# Ranking antibody Fv variants against a virion-associated phage protein

The target is a virion-associated phage protein.

Target sequence: MSAASNYTEDNVINALLRGIPFPLPNKTYISLHTADPGDTGAGEVKLTDWPGYVRRAAEGDAGAIGDGWAPPNDGVSTLLKQVLYPMMNGASAVTITHFGIWDAANGGNYLCGASLYSSRTLNPGDVFVFDVASLTVRML

Starting Fv, numbered sequentially along each chain: VH: QITLKESGPTLVKPTQTLTLTCTVSGFSVAKSVIHWIRQPPGKALEWLGVIDVLDYKTYNAAFMSRLTITKDNSKNQVVLTMNNMDPVDTATYYCARLDESEDKEHYWGQGTLVTVSS VL: DIQMTQSPSSLSASVGDRVTITCKASQDVDDSLAWYQQKPGKAPKLLIYDASKRATGVPDRFSGSGYGTDFTFTISSLQPEDIATYFCQQLRSFPLTFGQGTKLEIK

Predicted starting complex, target first:
Amino acid sequence: MSAASNYTEDNVINALLRGIPFPLPNKTYISLHTADPGDTGAGEVKLTDWPGYVRRAAEGDAGAIGDGWAPPNDGVSTLLKQVLYPMMNGASAVTITHFGIWDAANGGNYLCGASLYSSRTLNPGDVFVFDVASLTVRML
Amino acid sequence: QITLKESGPTLVKPTQTLTLTCTVSGFSVAKSVIHWIRQPPGKALEWLGVIDVLDYKTYNAAFMSRLTITKDNSKNQVVLTMNNMDPVDTATYYCARLDESEDKEHYWGQGTLVTVSS
Amino acid sequence: DIQMTQSPSSLSASVGDRVTITCKASQDVDDSLAWYQQKPGKAPKLLIYDASKRATGVPDRFSGSGYGTDFTFTISSLQPEDIATYFCQQLRSFPLTFGQGTKLEIK
Repeated sequence: MSAASNYTEDNVINALLRGIPFPLPNKTYISLHTADPGDTGAGEVKLTDWPGYVRRAAEGDAGAIGDGWAPPNDGVSTLLKQVLYPMMNGASAVTITHFGIWDAANGGNYLCGASLYSSRTLNPGDVFVFDVASLTVRML
Repeated sequence: QITLKESGPTLVKPTQTLTLTCTVSGFSVAKSVIHWIRQPPGKALEWLGVIDVLDYKTYNAAFMSRLTITKDNSKNQVVLTMNNMDPVDTATYYCARLDESEDKEHYWGQGTLVTVSS
Repeated sequence: DIQMTQSPSSLSASVGDRVTITCKASQDVDDSLAWYQQKPGKAPKLLIYDASKRATGVPDRFSGSGYGTDFTFTISSLQPEDIATYFCQQLRSFPLTFGQGTKLEIK
């Protein structure tokens, strides 16, 4: 089940009830988390544990907003492209339990996140990937 | 039981190349991520770079043109090389392991003071 | 680069006092912030990781709090052996960056 951030909740209320447009992300960046992101995007993988870690855009390097996620059906959207992370180059295992979605590769606004269907432990040398249709974002 | 120890020259002349060796005990360099950090006298610590388990290196952009970090897995050592030393590079140099996923600790070497002067 | 601004730069307090040191990041670092103690001639010793968690063997009088950009380190009751320089470090993004330090002295 997906959870919207405080930022997303406020922007939805502004758009629906106050006539203030929700700012459009240029891309949607998918983060990996070792703990529940909560309302703020906490628990993202630390670079000291995985030096090569970066967020990856659902749209890909060459894509634009709208290329990464299917048109919603009954409040549900799914990932359209494979998302490949750099090889895990940390010294100790890292267990990924959640994902997050952001409007920037670094910093930015946390939009929403959810638990993975099953957690994944990455040992040094492992490669993490989200396959096409492997992520679902669901509102309500 | 986990230790890191820096060794190398303590006095370097301007323009010379500094080479420091971090000798690691209690864990394998091959399966580690090792950082180099320095502290100029009376100033904040400065991160220089890191070498990971795949031998990929990330350097601080401020030092990237002069800096090389390598591993020798057979000797359980990490080596820092810094070209074209200047008096402003006078600092205590540390190697460190900064991941705490297993131990809830960071491990720093004792540090070695390198003085750069004519 | 993420700048870490620490205050105060020096602090004098009595044994038993509550001591508070702050650290502000120029960009959001989540909870990826550590606090260290450094005594003269010694390597830094980790006290707090993930902004609020005590490292192994660290006494309960040391605590940390904060998230994002504003962080606080507290010694609840200062002891004579706590004389040192204290500093923060962000671990969210490279280059890793450090606060300039707070020199703590006993009156």

All structures and effects on binding described here come from computation, not from experiment.

## Trial 1: light p.Asp50Tyr/p.Arg92Gln

The starting Fv serves as the first reference. Against it, light p.Asp50Tyr/p.Arg92Gln, in CDR-L2 and CDR-L3, is predicted to bind worse. In the reference, light Asp50 forms a salt bridge with target Lys46, as light Arg92 does with target Glu44. The variant cannot be placed reliably on the target, so its contacts are unknown. Lost charge pairing is a plausible cause, though neither change is tested alone here.

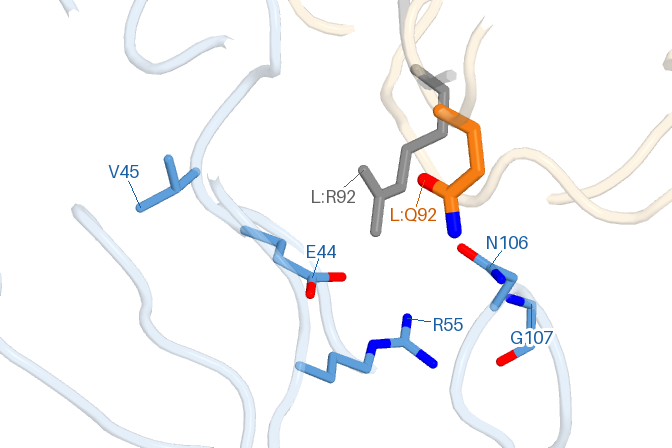
Light p.Arg92Gln near target Glu44, Val45 and Arg55, with the old side chain in gray, the new one in orange and target residues in blue. Throughout, dashed lines are the polar contacts of just the one model drawn; the text follows the consensus of the predictions, so the two can differ.

## Trial 2: heavy p.Val53Asp

Heavy p.Val53Asp, in CDR-H2, is computed to be unfavorable. The valine rests against the target loop of Asn89, Gly90 and Ala91, and its backbone hydrogen-bonds to that of Asn89. No dependable binding geometry emerges for the aspartate. A carboxylate probably pays too much for shedding water where a nonpolar group fits.

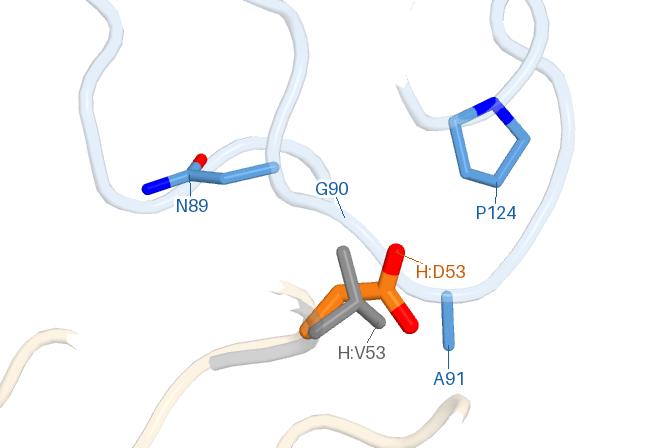
Heavy p.Val53Asp beside target Asn89, Gly90 and Ala91.

## Trial 3: heavy p.Asp99Gly

With heavy p.Asp99Gly, in CDR-H3, the modelled interaction gets much stronger, and this variant becomes the reference. The aspartate only grazes target Thr48, Asp49, Ala91 and Ser92, and the glycine only Thr48.

The larger shifts lie elsewhere. Heavy Glu100 trades its salt bridge with target Lys46 for a hydrogen bond to target Ser92, while light Asp31 takes up the lysine. Heavy Ser101 gains a backbone hydrogen bond to target Asp49, although heavy Val53 loses its own to target Asn89. Removing a negative charge near Asp49 may let CDR-H3 settle more favorably.

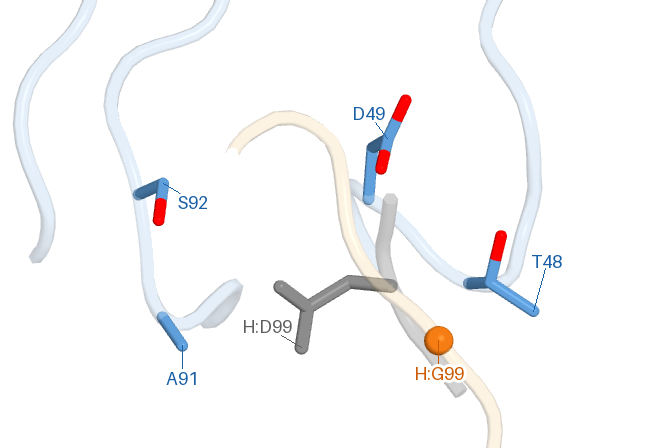
Heavy p.Asp99Gly with target Thr48, Asp49, Ala91 and Ser92.

## Trial 4: heavy p.Leu54Asn/p.Ser101Glu

Heavy p.Leu54Asn/p.Ser101Glu is predicted to bind far worse than the reference. Heavy Leu54, in CDR-H2, lies against target Met87 and Asn89, while heavy Ser101, in CDR-H3, hydrogen-bonds to target Asp49 and the backbone of target Ala93. The variant's placement is too uncertain to assign contacts. Lost hydrophobic packing, a new negative charge beside Asp49, or both could be responsible.

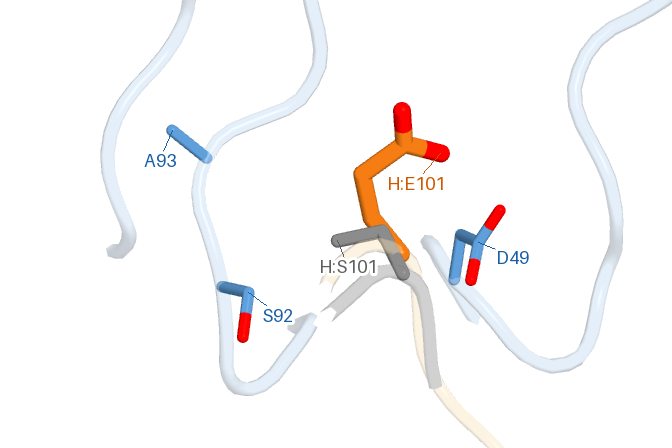
Heavy p.Ser101Glu near target Asp49, Ser92 and Ala93.

## Trial 5: heavy p.Glu100Asp/light p.Ser32Asp

The combination heavy p.Glu100Asp/light p.Ser32Asp is computed to be favorable, and both changes enter the reference. In CDR-L1, the hydrogen bond from light Ser32 to target Lys46 gives way to a salt bridge and packing from Asp32. In CDR-H3, the shorter heavy Asp100 touches target Ala91 instead of hydrogen-bonding to target Ser92. Heavy Ser101 and light Arg92 gain hydrogen bonds to the target backbone at Ser92 and Val45, respectively. Better charge pairing around Lys46 is an attractive explanation, but the contributions cannot be separated.

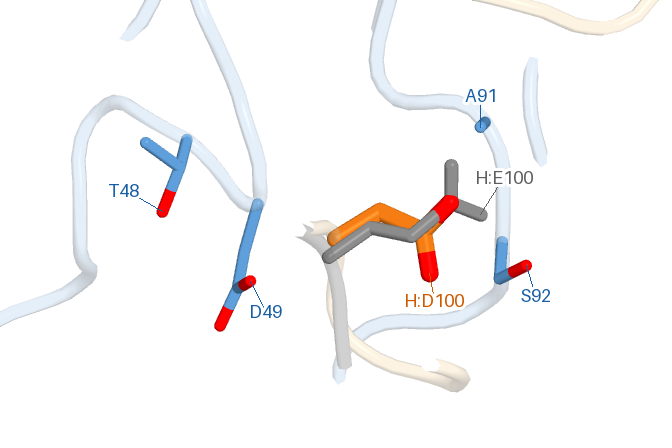
Heavy p.Glu100Asp with target Thr48, Asp49, Ala91 and Ser92.

## Trial 6: light p.Arg92Gln

The modelled interaction gets weaker when light p.Arg92Gln is made alone, so arginine stays. Light Arg92 hydrogen-bonds to the backbone of target Val45, whereas glutamine merely brushes target Leu47. Glutamine can also donate hydrogen bonds, which suggests that arginine's reach or charge matters here. This change may account for part of the loss in trial 1.

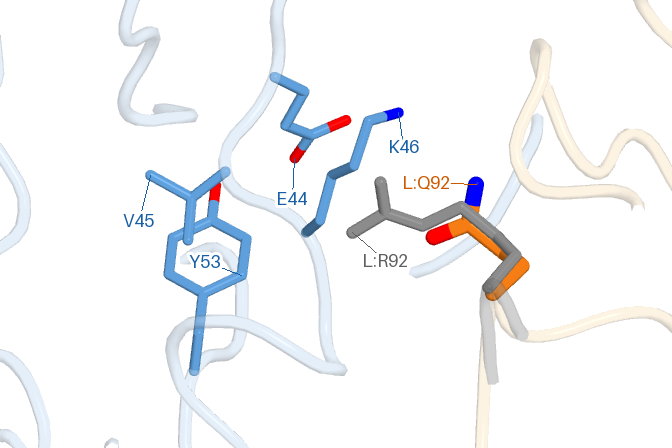
Light p.Arg92Gln beside target Glu44, Val45 and Lys46.

## Trial 7: heavy p.Glu102His/light p.Leu96Phe

Heavy p.Glu102His/light p.Leu96Phe is predicted to bind better and becomes the reference. In CDR-L3, light Leu96 scarcely reaches target Leu47, but the larger phenylalanine packs against both Leu47 and Thr48. In CDR-H3, heavy His102 keeps the glutamate's contact with target Ser92 without its negative charge.

Nearby, heavy Ser101 exchanges its hydrogen bond to the target Ser92 backbone for one to target Asp49. Heavy Asp100 moves from target Ala91 to Thr48, close to the like charge of Asp49. Fuller packing and a less acidic CDR-H3 may both help, although neither is isolated.

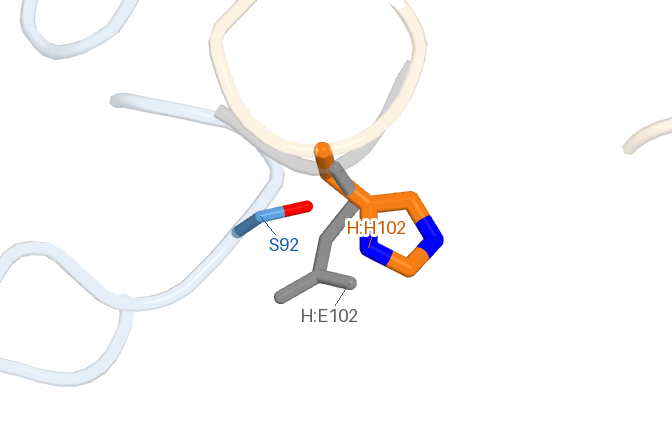
Heavy p.Glu102His next to target Ser92.

## Trial 8: heavy p.Gly99Thr/p.Asp100Gln

In CDR-H3, heavy p.Gly99Thr/p.Asp100Gln is computed to be strongly unfavorable. Heavy Thr99, like the glycine, makes only glancing contact. Heavy Gln100 loses the aspartate's packing against target Thr48, and heavy Ser101 loses its backbone hydrogen bond to target Asp49. A disturbed loop conformation may outweigh both the relief of charge repulsion and the contacts regained by heavy Val33 and Val53.

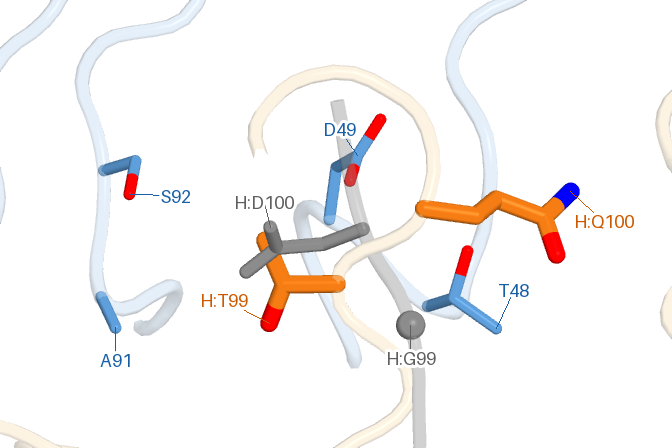
Heavy p.Gly99Thr/p.Asp100Gln with target Thr48, Asp49, Ala91 and Ser92.

## Trial 9: light p.Ser93Phe

Light p.Ser93Phe, in CDR-L3, weakens the modelled interaction. The serine hardly meets target Leu47, while the phenylalanine reaches target Asn106. However, neighboring light Arg92 loses its hydrogen bond to the target Val45 backbone and sits near the positive charge of target Arg55. The ring appears to gain its contact at the expense of a more useful one.

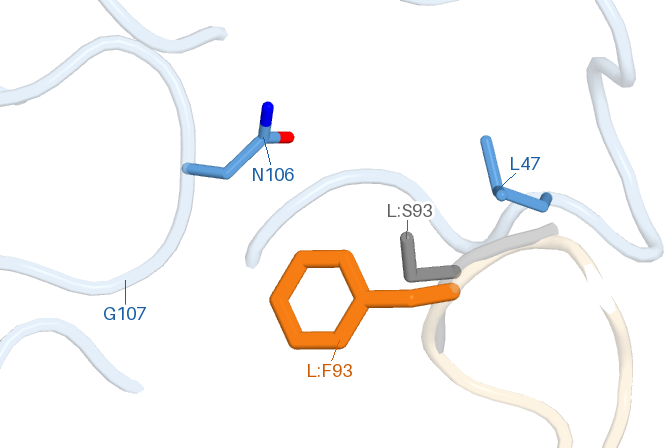
Light p.Ser93Phe near target Leu47, Asn106 and Gly107.

## Trial 10: heavy p.Gly99Gln/light p.Ser93Gly

Predicted binding is essentially unchanged by heavy p.Gly99Gln/light p.Ser93Gly, and the reference is kept. Before and after, heavy residue 99 only skims target Thr48, and light residue 93 only skims target Leu47. Unless opposing effects cancel, heavy position 99 can accept a longer neutral side chain. This suggests that the aspartate replaced in trial 3 is not simply too big.

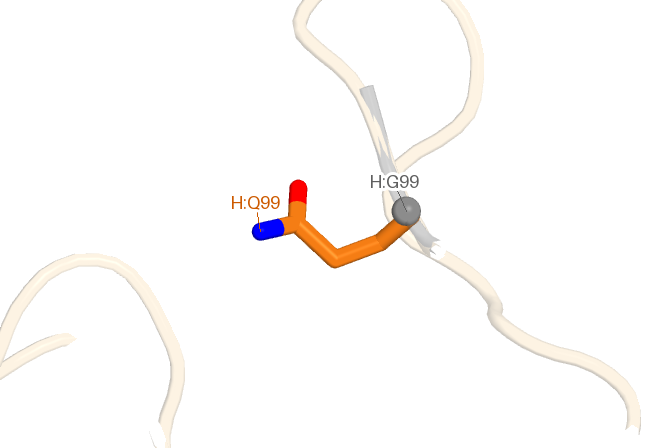
Heavy p.Gly99Gln, with no target residue near enough to be shown.

## Trial 11: heavy p.Ser101Asp/light p.Phe96Ala

The variant heavy p.Ser101Asp/light p.Phe96Ala is predicted to bind worse. Heavy Asp101 keeps the backbone hydrogen bond to target Asp49, but its carboxylate cannot replace the serine hydroxyl as a donor. Light Ala96 makes no lasting contact where phenylalanine covers target Leu47 and Thr48. Either loss could explain the result.

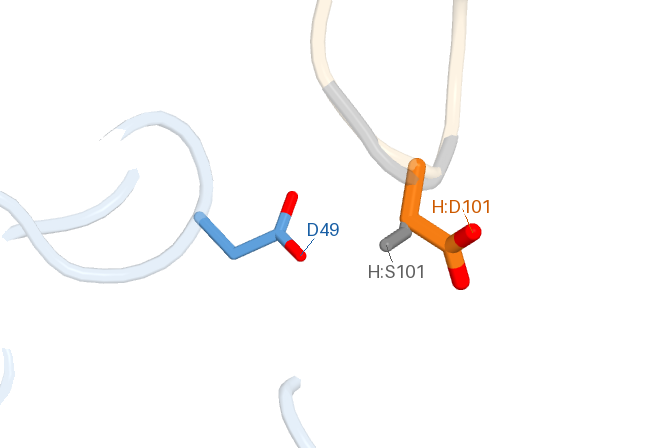
Heavy p.Ser101Asp beside target Asp49.

## Trial 12: heavy p.Val53Leu/p.Gly99Tyr

Heavy p.Val53Leu/p.Gly99Tyr is computed to be unfavorable. Heavy Leu53 still lies against target Asn89 and Gly90 but reaches Pro124 in place of Ala91. Heavy Tyr99, for all its bulk, touches target Thr48 as lightly as glycine does. Leucine may fit the target loop less well than valine, or tyrosine may strain CDR-H3; the contacts do not settle which.

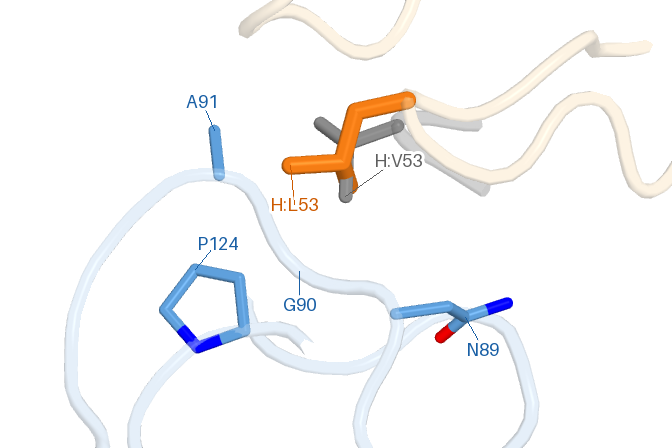
Heavy p.Val53Leu with target Asn89, Gly90, Ala91 and Pro124.

## Trial 13: heavy p.Asp52Ser/light p.Leu91Phe

With heavy p.Asp52Ser/light p.Leu91Phe, the modelled interaction stays about as strong, and neither change is carried forward. In CDR-H2, heavy Ser52 preserves the aspartate's hydrogen bond to target Asn89 and meets target Pro51. In CDR-L3, light Phe91 rests on target Thr48, as leucine does. Gains elsewhere, including heavy Tyr56 packing against target Gly52 and Asn89, may offset losses such as the bond from light Arg92 to target Val45.

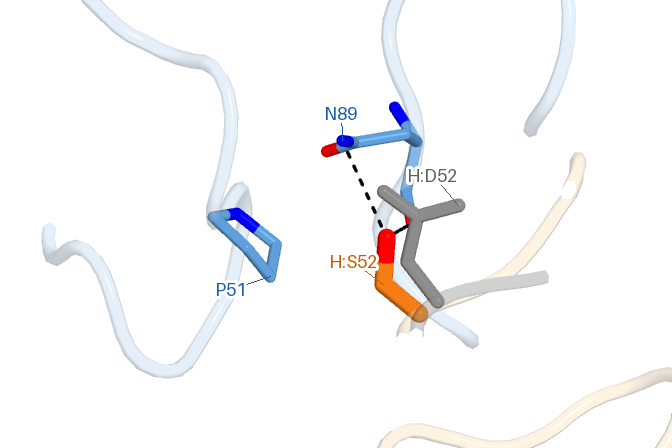
Heavy p.Asp52Ser near target Pro51 and Asn89.

## Trial 14: heavy p.Val53Leu/p.Ser101Thr

Far worse binding is predicted for heavy p.Val53Leu/p.Ser101Thr. Heavy Leu53 again exchanges target Ala91 for Pro124. Heavy Thr101 keeps the backbone hydrogen bond to target Asp49, but its side chain now packs there without hydrogen-bonding. Heavy Asp100 and His102 also lose their packing against target Thr48 and Ser92, respectively. The drop exceeds that in trial 12, which shares the leucine, hinting that threonine's extra methyl group displaces CDR-H3.

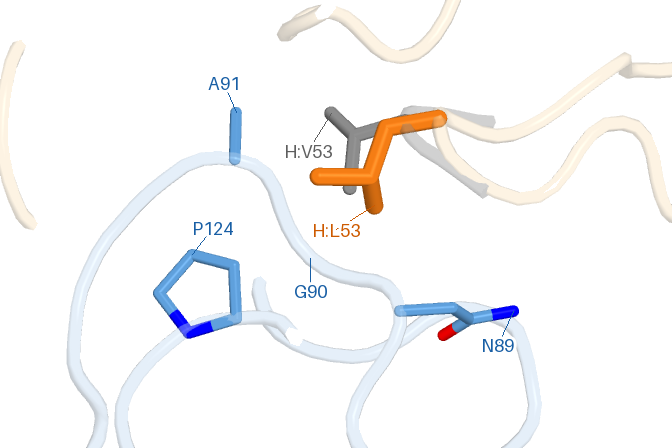
Heavy p.Val53Leu beside target Asn89, Gly90, Ala91 and Pro124.

## Trial 15: heavy p.His102Lys

Heavy p.His102Lys is computed to be roughly neutral, so histidine remains. Both side chains lean on target Ser92, while heavy Asp100 swaps packing against target Thr48 for a hydrogen bond to that serine. This CDR-H3 position seems neither to require a ring nor to reward a positive charge.

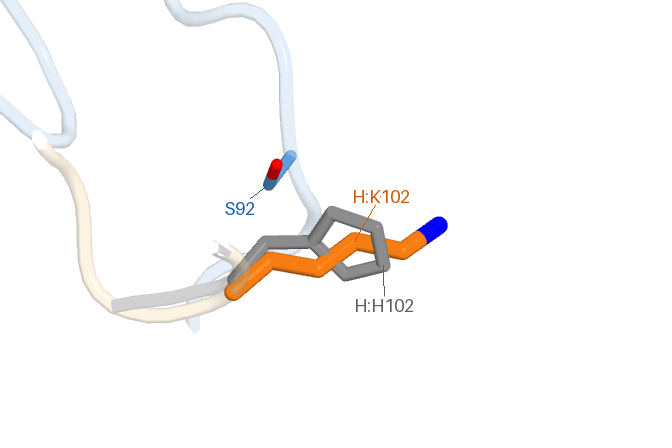
Heavy p.His102Lys next to target Ser92.

## Trial 16: heavy p.Val33Glu/p.Ser101Asp

The modelled interaction gets much weaker with heavy p.Val33Glu/p.Ser101Asp. In CDR-H1, heavy Glu33 keeps the valine's contact with target Pro51 and adds a hydrogen bond to the target Ala91 backbone. Heavy Asp101, however, replaces a side-chain hydrogen bond to target Asp49 with a close approach of like charges. Heavy Val53 and Asp100 lose packing against target Gly90 and Thr48, respectively. Repulsion and the cost of partly burying a glutamate may both contribute.

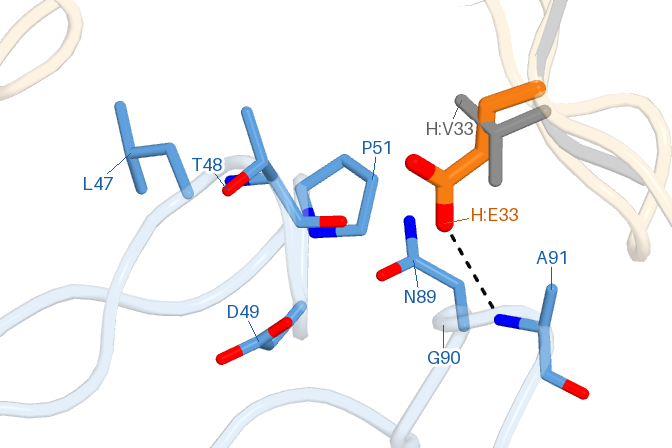
Heavy p.Val33Glu with target Asp49, Pro51, Gly90 and Ala91.

## The resulting design and its interface

The best-ranked variant is the reference set in trial 7, which is predicted to bind far better than the starting Fv. It carries heavy p.Asp99Gly/p.Glu100Asp/p.Glu102His and light p.Ser32Asp/p.Leu96Phe, and its interface is modelled with confidence.

Final Fv: VH: QITLKESGPTLVKPTQTLTLTCTVSGFSVAKSVIHWIRQPPGKALEWLGVIDVLDYKTYNAAFMSRLTITKDNSKNQVVLTMNNMDPVDTATYYCARLGDSHDKEHYWGQGTLVTVSS VL: DIQMTQSPSSLSASVGDRVTITCKASQDVDDDLAWYQQKPGKAPKLLIYDASKRATGVPDRFSGSGYGTDFTFTISSLQPEDIATYFCQQLRSFPFTFGQGTKLEIK

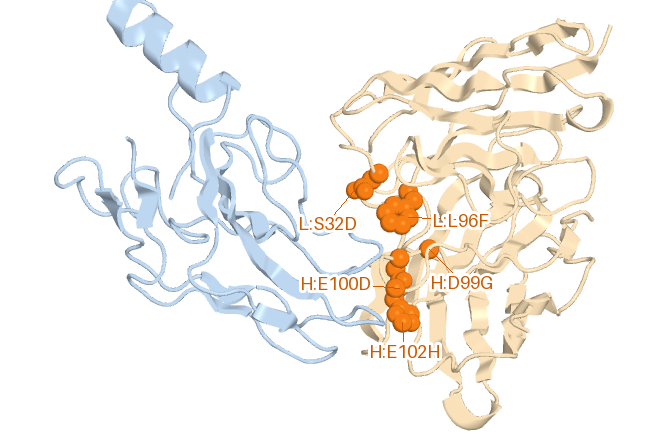
The whole final complex, with the target in pale blue, the binder in pale orange and side chains that differ from the start as orange spheres.

On the light chain, the predictions favor acidic residues at positions 31 and 32 to pair with target Lys46, and arginine at 92 to reach the target Val45 backbone. Sizeable hydrophobic side chains at light 91, 94 and 96 together cover target Leu47, Thr48 and Pro51.

On the heavy chain, they favor nonpolar Val33, Val53 and Leu54 against target Pro51 and the loop from Met87 to Ala91, with a small hydrogen-bonding residue at heavy 52 for target Asn89. In CDR-H3, they favor an uncharged residue at 99, with glycine the best supported, and serine at 101 to engage target Asp49 through both backbone and side chain. Heavy Asp100 is tolerated against target Thr48, and either histidine or lysine serves at heavy 102.

The predictions argue most directly against aspartate at heavy 53 or 99, glutamine at light 92 and phenylalanine at light 93. Replacing heavy Ser101 with an acid or threonine, or lengthening heavy Val53 to leucine, also looks best avoided, though that evidence comes only from paired changes.